User: The target is the tRNA threonylcarbamoyladenosine biosynthesis protein TsaE from Ezakiella.

Target sequence: MKFELKSLDDTTSIAKKIAEILESGDVVFLEGDLGTGKTTFVNEIAKIYGTLAKSPTFSLVNLYDGEKRISHIDLYRLETIDEAYNIGIEEILDDDTIKFIEWPEILGDEPFDLKLTFKYEDGKRVLYLEGDALKRGDF

Starting minibinder: SEEEITKGVDFREAKQVALKEFHEEYMAIWRKRKNLKRATSSEEKKERYRKQKKINVKMLYLEYKKENQ

Predicted complex (target, then binder):
């Protein structure tokens, strides 16, 4: 499923739909290069839930409380899945927060409820959505 | 006795094998975590799910080892 992001309004509209379908315990993977809008998107979702999220540049895991509880995890600096296990990723994946995981590629075949892929295509910013969580809403 | 059978199995290794060789069975186990998403679930129920998940994943690993030795 593909969406063109022409403006911040487009981003906010999709973020609202996603925020409406996400449930406690969901695992959300965010893929895309630096500067493609991953952290901004998490901030939009957190704002909808009545909280603020920050980029975790100095912390791997940030917890936020609001209408729904969020864990924001940034795996950019990790090189192996063993490093992710050593920071407790298995316990986090099984907890009741909504997990937003940036740079999830080191997790390999780890399952997810929703995956967001941020890209530039033909000079346009696009967002790809996939995962069983999409069945909970009209996209 | 599944707990006894699985006692010496490394969960991280068993999980990697399950994701590759028993994907649909692993997904069935993983989907059960959603039964704990209600706000009223106790920490005891959450811990019981985690313990049973580890046992189930290790059983898949032992089945793999038996068929591929």
């Amino acid at each position: 499923m593909k969406f063109e992001l022409k403006s911040l309004d487009d981003t906010t509209s999709i973020a609202k739909k996603i925020a409406e379908i996400l449930e406690s315990g969901d695992v959300v993977f965010l893929e895309g290069d630096l500067g493609t809008g991953k952290t901004t998107f998490v901030n939009e979702i957190a704002k909808i839930y009545g909280t603020l999220a920050k980029s975790p540049t100095f912390s791997l895991v940030n917890l936020y409380d609001g209408e729904k509880r969020i864990s924001h995890i940034d795996l950019y600096r990790l090189e192996t899945i063993d490093e992710a296990y050593n920071i407790g990723i298995e316990e986090i994946l099984d907890d009741d927060t909504i997990k937003f995981i940036e740079w999830p590629e080191i997790l390999g075949d780890e399952p997810f409820d929703l995956k967001l892929t941020f890209k530039y295509e033909d000079g346009k910013r696009v967002l790809y959505l996939e995962g069983d969580a999409l069945k909970r809403g009209d996209f | 006795s599944e707990e006894e059978i699985t006692k010496g199995v490394d969960f991280r290794e068993a999980k990697q094998v399950a994701l590759k060789e028993f994907h649909e069975e692993y997904m069935a186990i993983w989907r059960k975590r959603k039964n704990l998403k209600r706000a009223t679930s106790s920490e005891e129920k959450k811990e019981r799910y985690r313990k049973q998940k580890k046992i189930n994943v290790k059983m898949l690993y032992l089945e793999y080892k038996k068929e591929n030795q």

Reply: All structures and outcomes discussed here are computed predictions, untested by experiment.

User: What happens with M27V and E63K in the binder?

Reply: Predicted affinity rises, and this variant becomes the running best. In helix 3, valine rests against target P111 as methionine does, while position 63 in helix 4 makes no lasting contact either way. Elsewhere, binder H23 gains a hydrogen bond to the target's D109 backbone and binder R31 a salt bridge to D132, though binder L19 loosens from D109. Neither change can be credited alone.

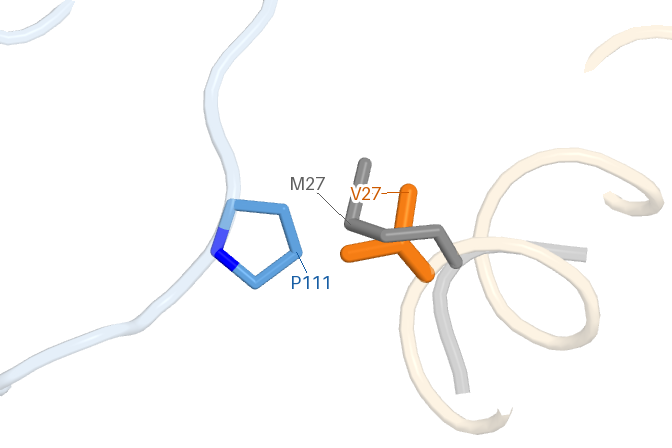
M27V beside target P111, with the old side chain gray, the new one orange and the target blue. Each close-up shows one of several predicted models, with close polar atoms joined by dashes; the discussion ignores those that don't recur across predictions.

User: What about R31I, also in helix 3?

Reply: The modelled interface deteriorates sharply. Arginine here pairs with target D132, and with isoleucine the binder cannot be placed reliably. An uncharged side chain cannot form that salt bridge, which probably explains the loss. R31 stays.

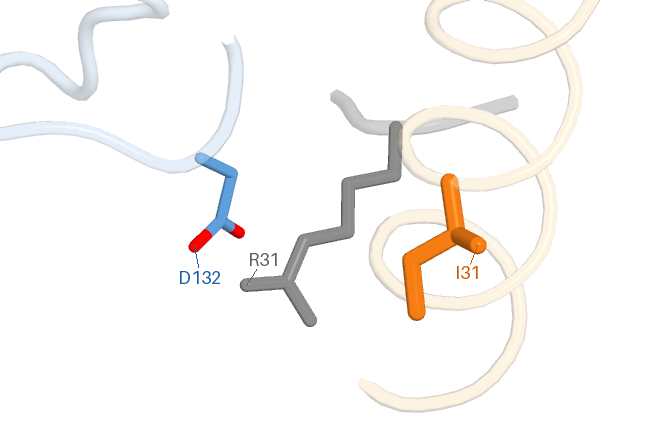
R31I overlaid on the earlier pose, near target D132.

User: How does K15V fare in helix 2?

Reply: It ranks far worse than the running best. The lysine lies against target E90 and forms salt bridges with E90 and E110, whereas the valine variant has no dependable binding mode. These acidic residues seem to call for a long, positive side chain.

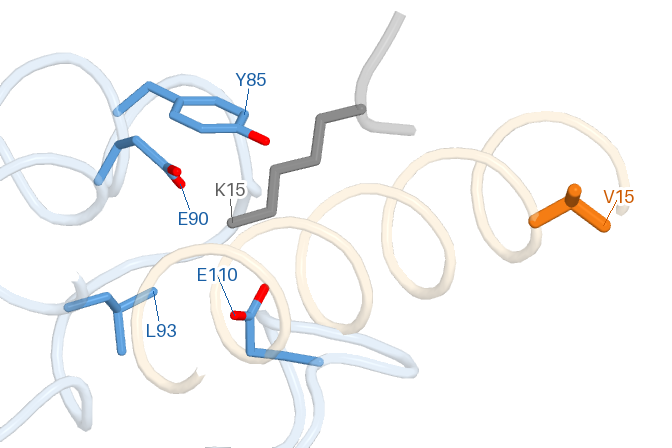
K15V on the earlier pose, among target Y85, E90, L93 and E110.

User: And R12Q together with L19P?

Reply: The pair is strongly disfavored by the calculation, which leaves the binder's position uncertain. In the running best, R12 leans on target Y85 and hydrogen bonds to N86, while binder L19 grazes target D109, E110 and P111. Glutamine removes a charge and proline may distort helix 2, but their effects cannot be separated.

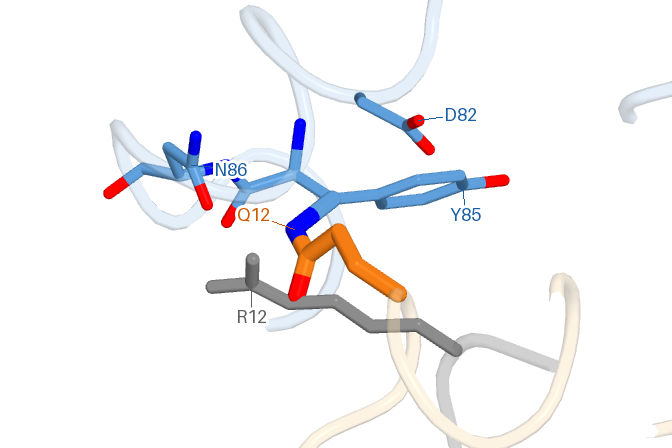
R12Q near target D82, Y85 and N86.

User: What if K15H is combined with K34Y?

Reply: Predicted affinity falls steeply, and no convincing complex emerges. Binder K15 normally pairs with target E90 and E110. Binder K34, in helix 3, pairs with target D113, despite sitting near the positive R136. Histidine is mostly neutral and tyrosine uncharged, so lost salt bridges at either site could be responsible.

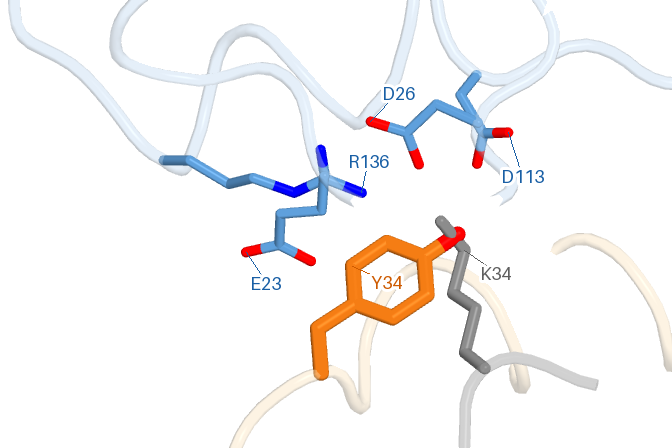
K34Y on the earlier pose, with target E23, D26, D113 and R136.

User: What does L19M do by itself?

Reply: It is expected to hurt, so leucine stays. Methionine presses against target D109 and E110, which leucine only brushes. However, binder H23 loses its hydrogen bond to target D109, binder V27 its contact with P111, and binder K53 its salt bridge with E90. The longer side chain may gain local contact by nudging the rest of the binder out of place.

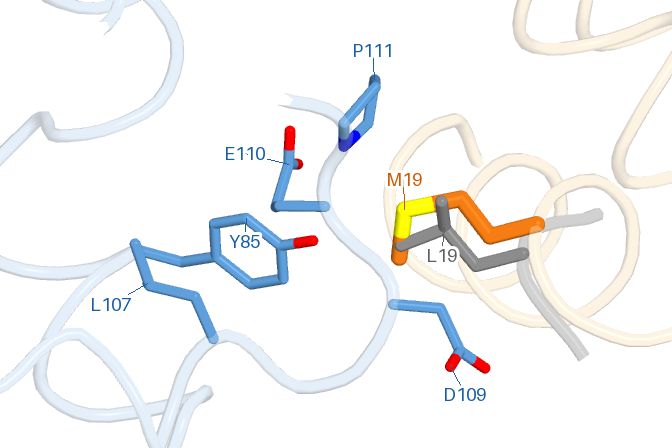
L19M among target Y85, L107, D109, E110 and P111.

User: How about L19F with K34G?

Reply: This variant ranks far worse and has no trustworthy placement. Phenylalanine puts a bulky ring where leucine skims the target's D109 to P111 loop. Glycine removes the side chain that pairs with target D113, and it may also destabilize helix 3. Either change could account for the result.

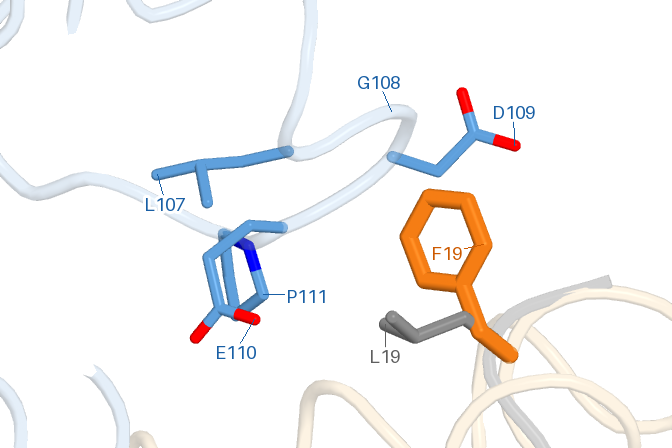
L19F on the earlier pose, beside target residues L107 to P111.

User: What comes of N35R and K54D?

Reply: The modelled interface improves, and both changes join the running best. Position 35 in helix 3 has no lasting contact before or after, and position 54 in helix 4 merely loses a faint touch on target E91. The gains lie elsewhere: binder L19 settles against target D109, binder R33 forms a salt bridge with D94, and binder K37 hydrogen bonds to the D94 backbone. Meanwhile, binder V27 leaves target P111, and binder K53 loosens from E90 and D94. The benefit appears indirect, and its source is unresolved.

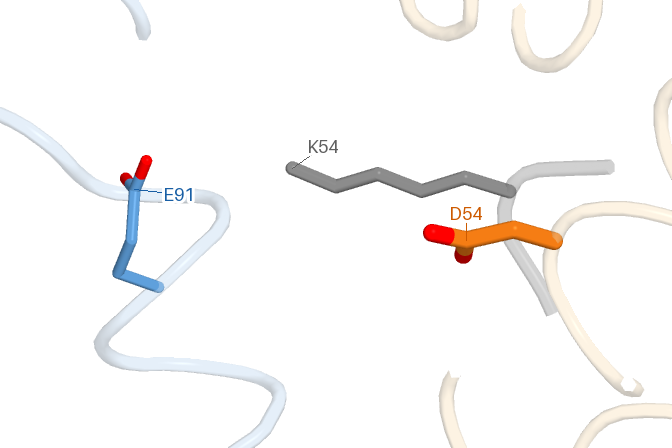
K54D near target E91.

User: What is the effect of Q16I in helix 2?

Reply: Predicted affinity is about the same, and the running best stands. Glutamine hydrogen bonds to target Y85, while isoleucine makes no persistent contact. That hydrogen bond therefore seems to contribute little.

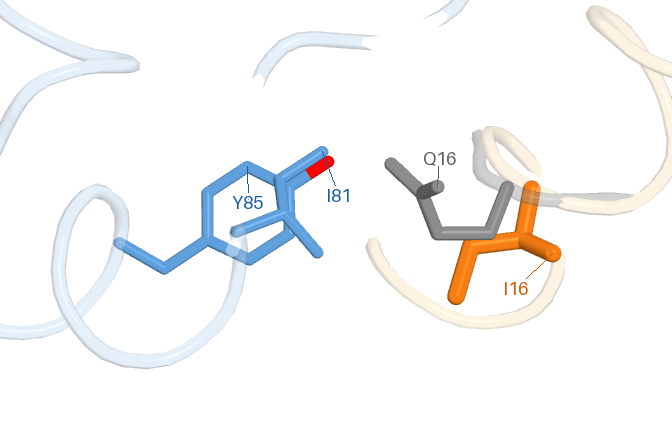
Q16I beside target I81 and Y85.

User: And R12Y plus L19D?

Reply: Together they are expected to hurt badly. Binder R12 rests on target Y85 and binder L19 on D109, but the variant cannot be positioned with confidence. Aspartate near the acidic D109 and E110 plausibly causes repulsion, although losing the arginine may matter too.

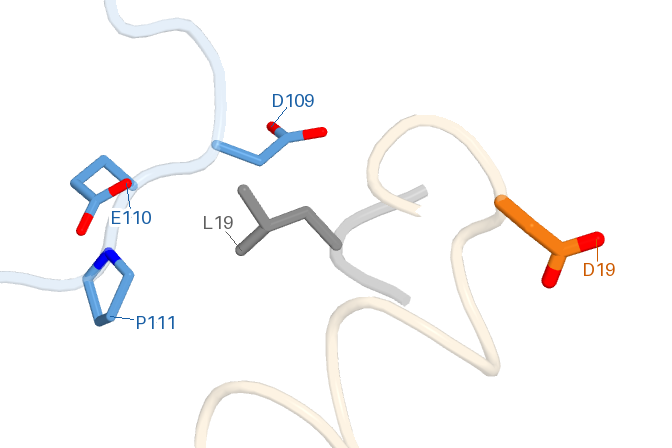
L19D on the earlier pose, with target D109, E110 and P111.

User: How does Q16L compare with the running best?

Reply: It ranks about level and is not carried forward. Leucine trades the hydrogen bond to target Y85 for nonpolar contact with the same residue. With glutamine, isoleucine and leucine all faring alike, this position looks tolerant.

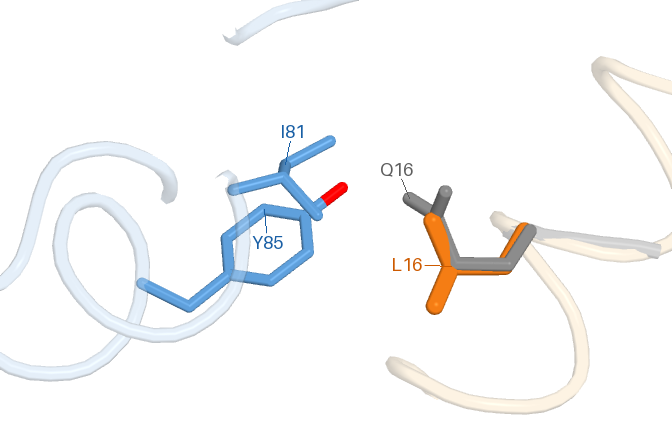
Q16L next to target I81 and Y85.

User: What about R38M in helix 3?

Reply: The calculation disfavors it. Arginine lies along target E23, forms salt bridges with E23 and D26, and hydrogen bonds to the S24 backbone. Methionine instead touches target S24, G25 and D96. Binder K34 gains contact with target G25, while binder K37 loses its salt bridge to D96. Arginine's polar contacts seem worth more than the new packing, even with the positive target R136 nearby.

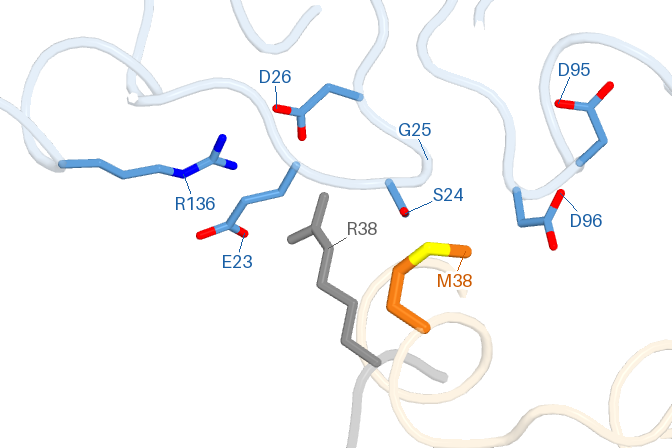
R38M with target E23 to D26, D95, D96 and R136.

User: What happens with L19K and K53Y?

Reply: Predicted affinity holds roughly steady, so neither is kept. Lysine at 19 retains leucine's contact with target D109, and adds packing and a salt bridge with E110 and a hydrogen bond to the L107 backbone. In helix 4, tyrosine loses K53's light touch on target D94. Binder R12 replaces K15 in pairing with target E90, and binder K34 loses its bridge to D26. The gains and losses may cancel.

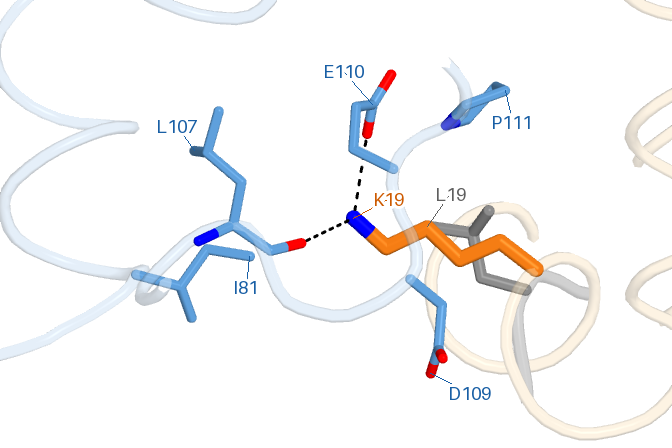
L19K among target I81, L107, D109, E110 and P111.

User: And F11Y with L19G, both in helix 2?

Reply: The modelled interface deteriorates severely, leaving no reliable arrangement. In the running best, F11 just reaches target E90 and binder L19 rests on D109. Glycine removes the leucine side chain and tends to weaken helices, but the added hydroxyl at position 11 cannot be ruled out as a cause.

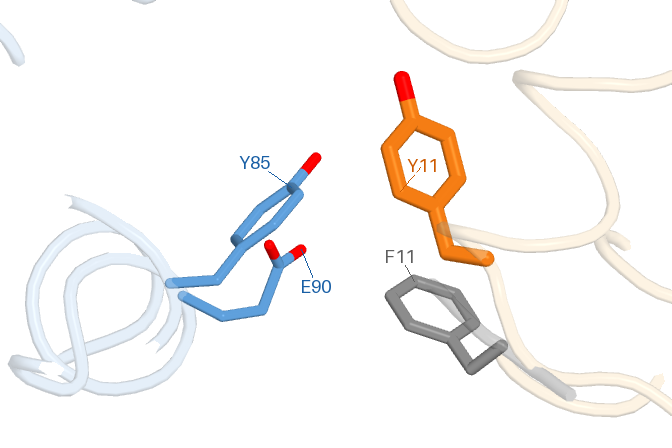
F11Y on the earlier pose, near target Y85 and E90.

User: What does K37V do in helix 3?

Reply: Predicted affinity rises greatly, making this the running best. Lysine hydrogen bonds to the target's D94 backbone and pairs with D96, whereas valine only grazes D96. In helix 4, binder R50 now bonds to that D94 backbone and binder K46 lies against D96. Binder R12 also regains its hydrogen bond to target N86, while binder K34 loses one to the G25 backbone. One interpretation is that a small, neutral residue relieves crowding among positive side chains and lets helix 4 engage the acidic patch.

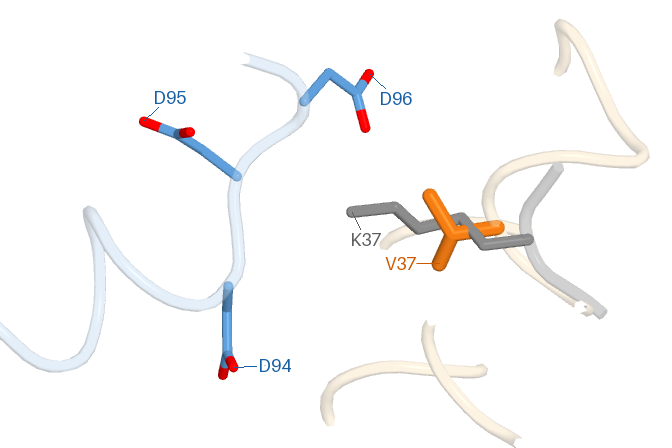
K37V beside target D94, D95 and D96.

User: How do Y26V and R50H fare?

Reply: They rank far worse, with the binding mode left uncertain. Binder Y26, in helix 3, sits against target P111. Binder R50 lies on target D94, bonds to its backbone and pairs with D96. Valine lacks the aromatic surface, and histidine lacks arginine's reach and dependable charge, so both are plausible causes.

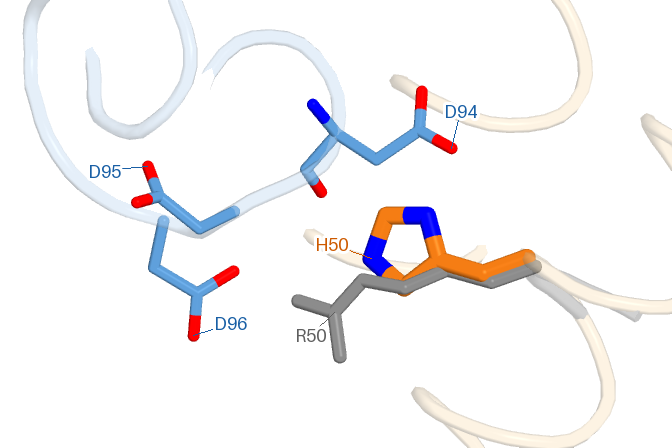
R50H on the earlier pose, with target D94, D95 and D96.

User: What about R33Y in helix 3?

Reply: It is heavily disfavored by the calculation, which finds no dependable placement. Arginine engages target D94 through close packing, a salt bridge and a backbone hydrogen bond. A rigid, neutral ring probably cannot reproduce that combination.

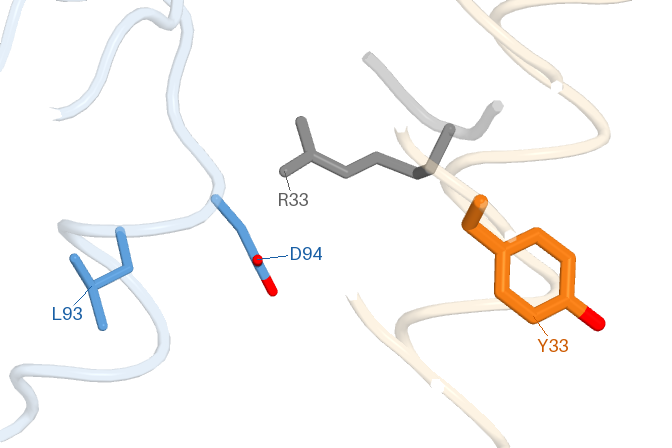
R33Y near target L93 and D94.

User: And R38Y?

Reply: Predicted affinity falls markedly. Tyrosine touches target S24, G25, D95 and D96 and hydrogen bonds to the D94 backbone, but gives up arginine's salt bridges to E23 and D26. Binder L19 also loses its packing against target D109, binder K46 its packing against D96, and binder R50 its bridge to D96. As with methionine, new contact does not appear to compensate for the missing charge.

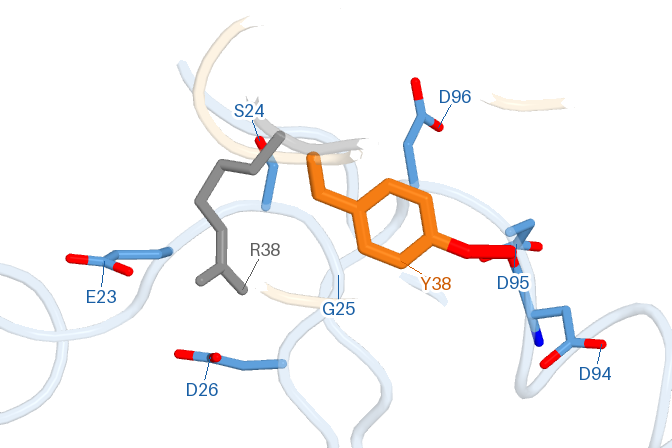
R38Y with target E23 to D26 and D94 to D96.

User: What happens with W30Y and K53I?

Reply: The pair is expected to hurt greatly, and the binder has no well-defined position. In helix 3, W30 spreads across the target's V27, P111, F112 and D113, while in helix 4, K53 forms salt bridges with target E90 and D94. Tyrosine offers a smaller ring and isoleucine no charge. The earlier tolerance of K53Y points tentatively toward the tryptophan, but that variant also carries L19K and starts from a less engaged K53.

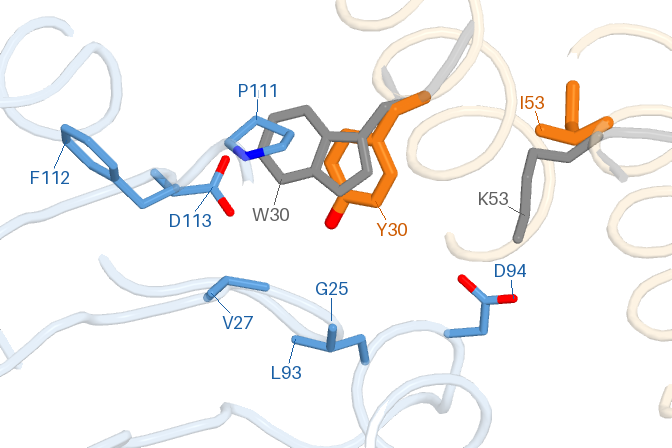
W30Y and K53I on the earlier pose, with target G25, V27, L93, D94 and P111 to D113.

User: Which design is best overall?

Reply: The one carrying M27V, N35R, K37V, K54D and E63K ranks best. It ranks far better than the start, and its interface is predicted with confidence.

Final sequence: SEEEITKGVDFREAKQVALKEFHEEYVAIWRKRKRLVRATSSEEKKERYRKQKDINVKMLYLKYKKENQ

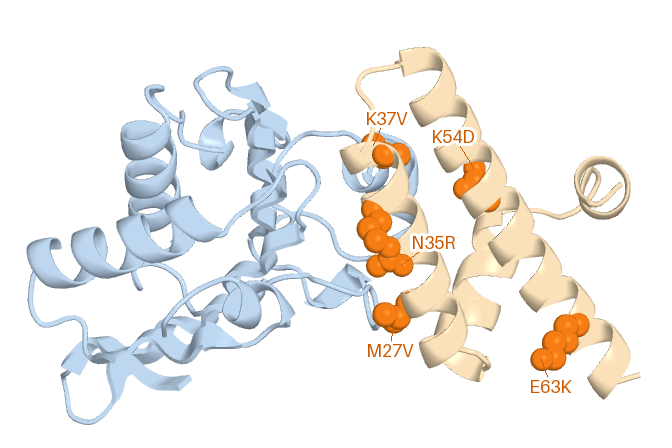
The whole final complex, with the target pale blue, the binder pale orange and side chains that differ from the start as orange spheres.

User: What does this target want from a binder?

Reply: The predictions favor long, positive side chains matched to the target's acidic residues. Single changes give the clearest support for binder K15 at target E90 and E110, R31 at D132, R33 at D94, and R38 at E23 and D26. Binder K34, K46, R50 and K53 extend that network, and binder R12 meets target Y85 and N86, though none of these is tested alone.

The main nonpolar contact comes from binder Y26 and W30 around target P111. Keeping large aromatic residues there looks prudent, although the evidence comes from paired changes. Binder position 16 is tolerant, while at 19 leucine ranks above methionine, and lysine is accommodated alongside K53Y.

The calculations argue against replacing the key charged residues with hydrophobic or aromatic ones. Less directly, they also argue against glycine or proline in the contacting helices, and against aspartate or phenylalanine at 19. Positive charge is not favored everywhere, however: at binder position 37, valine ranks far above lysine, apparently because it leaves target D94 and D96 open to the binder's other basic residues.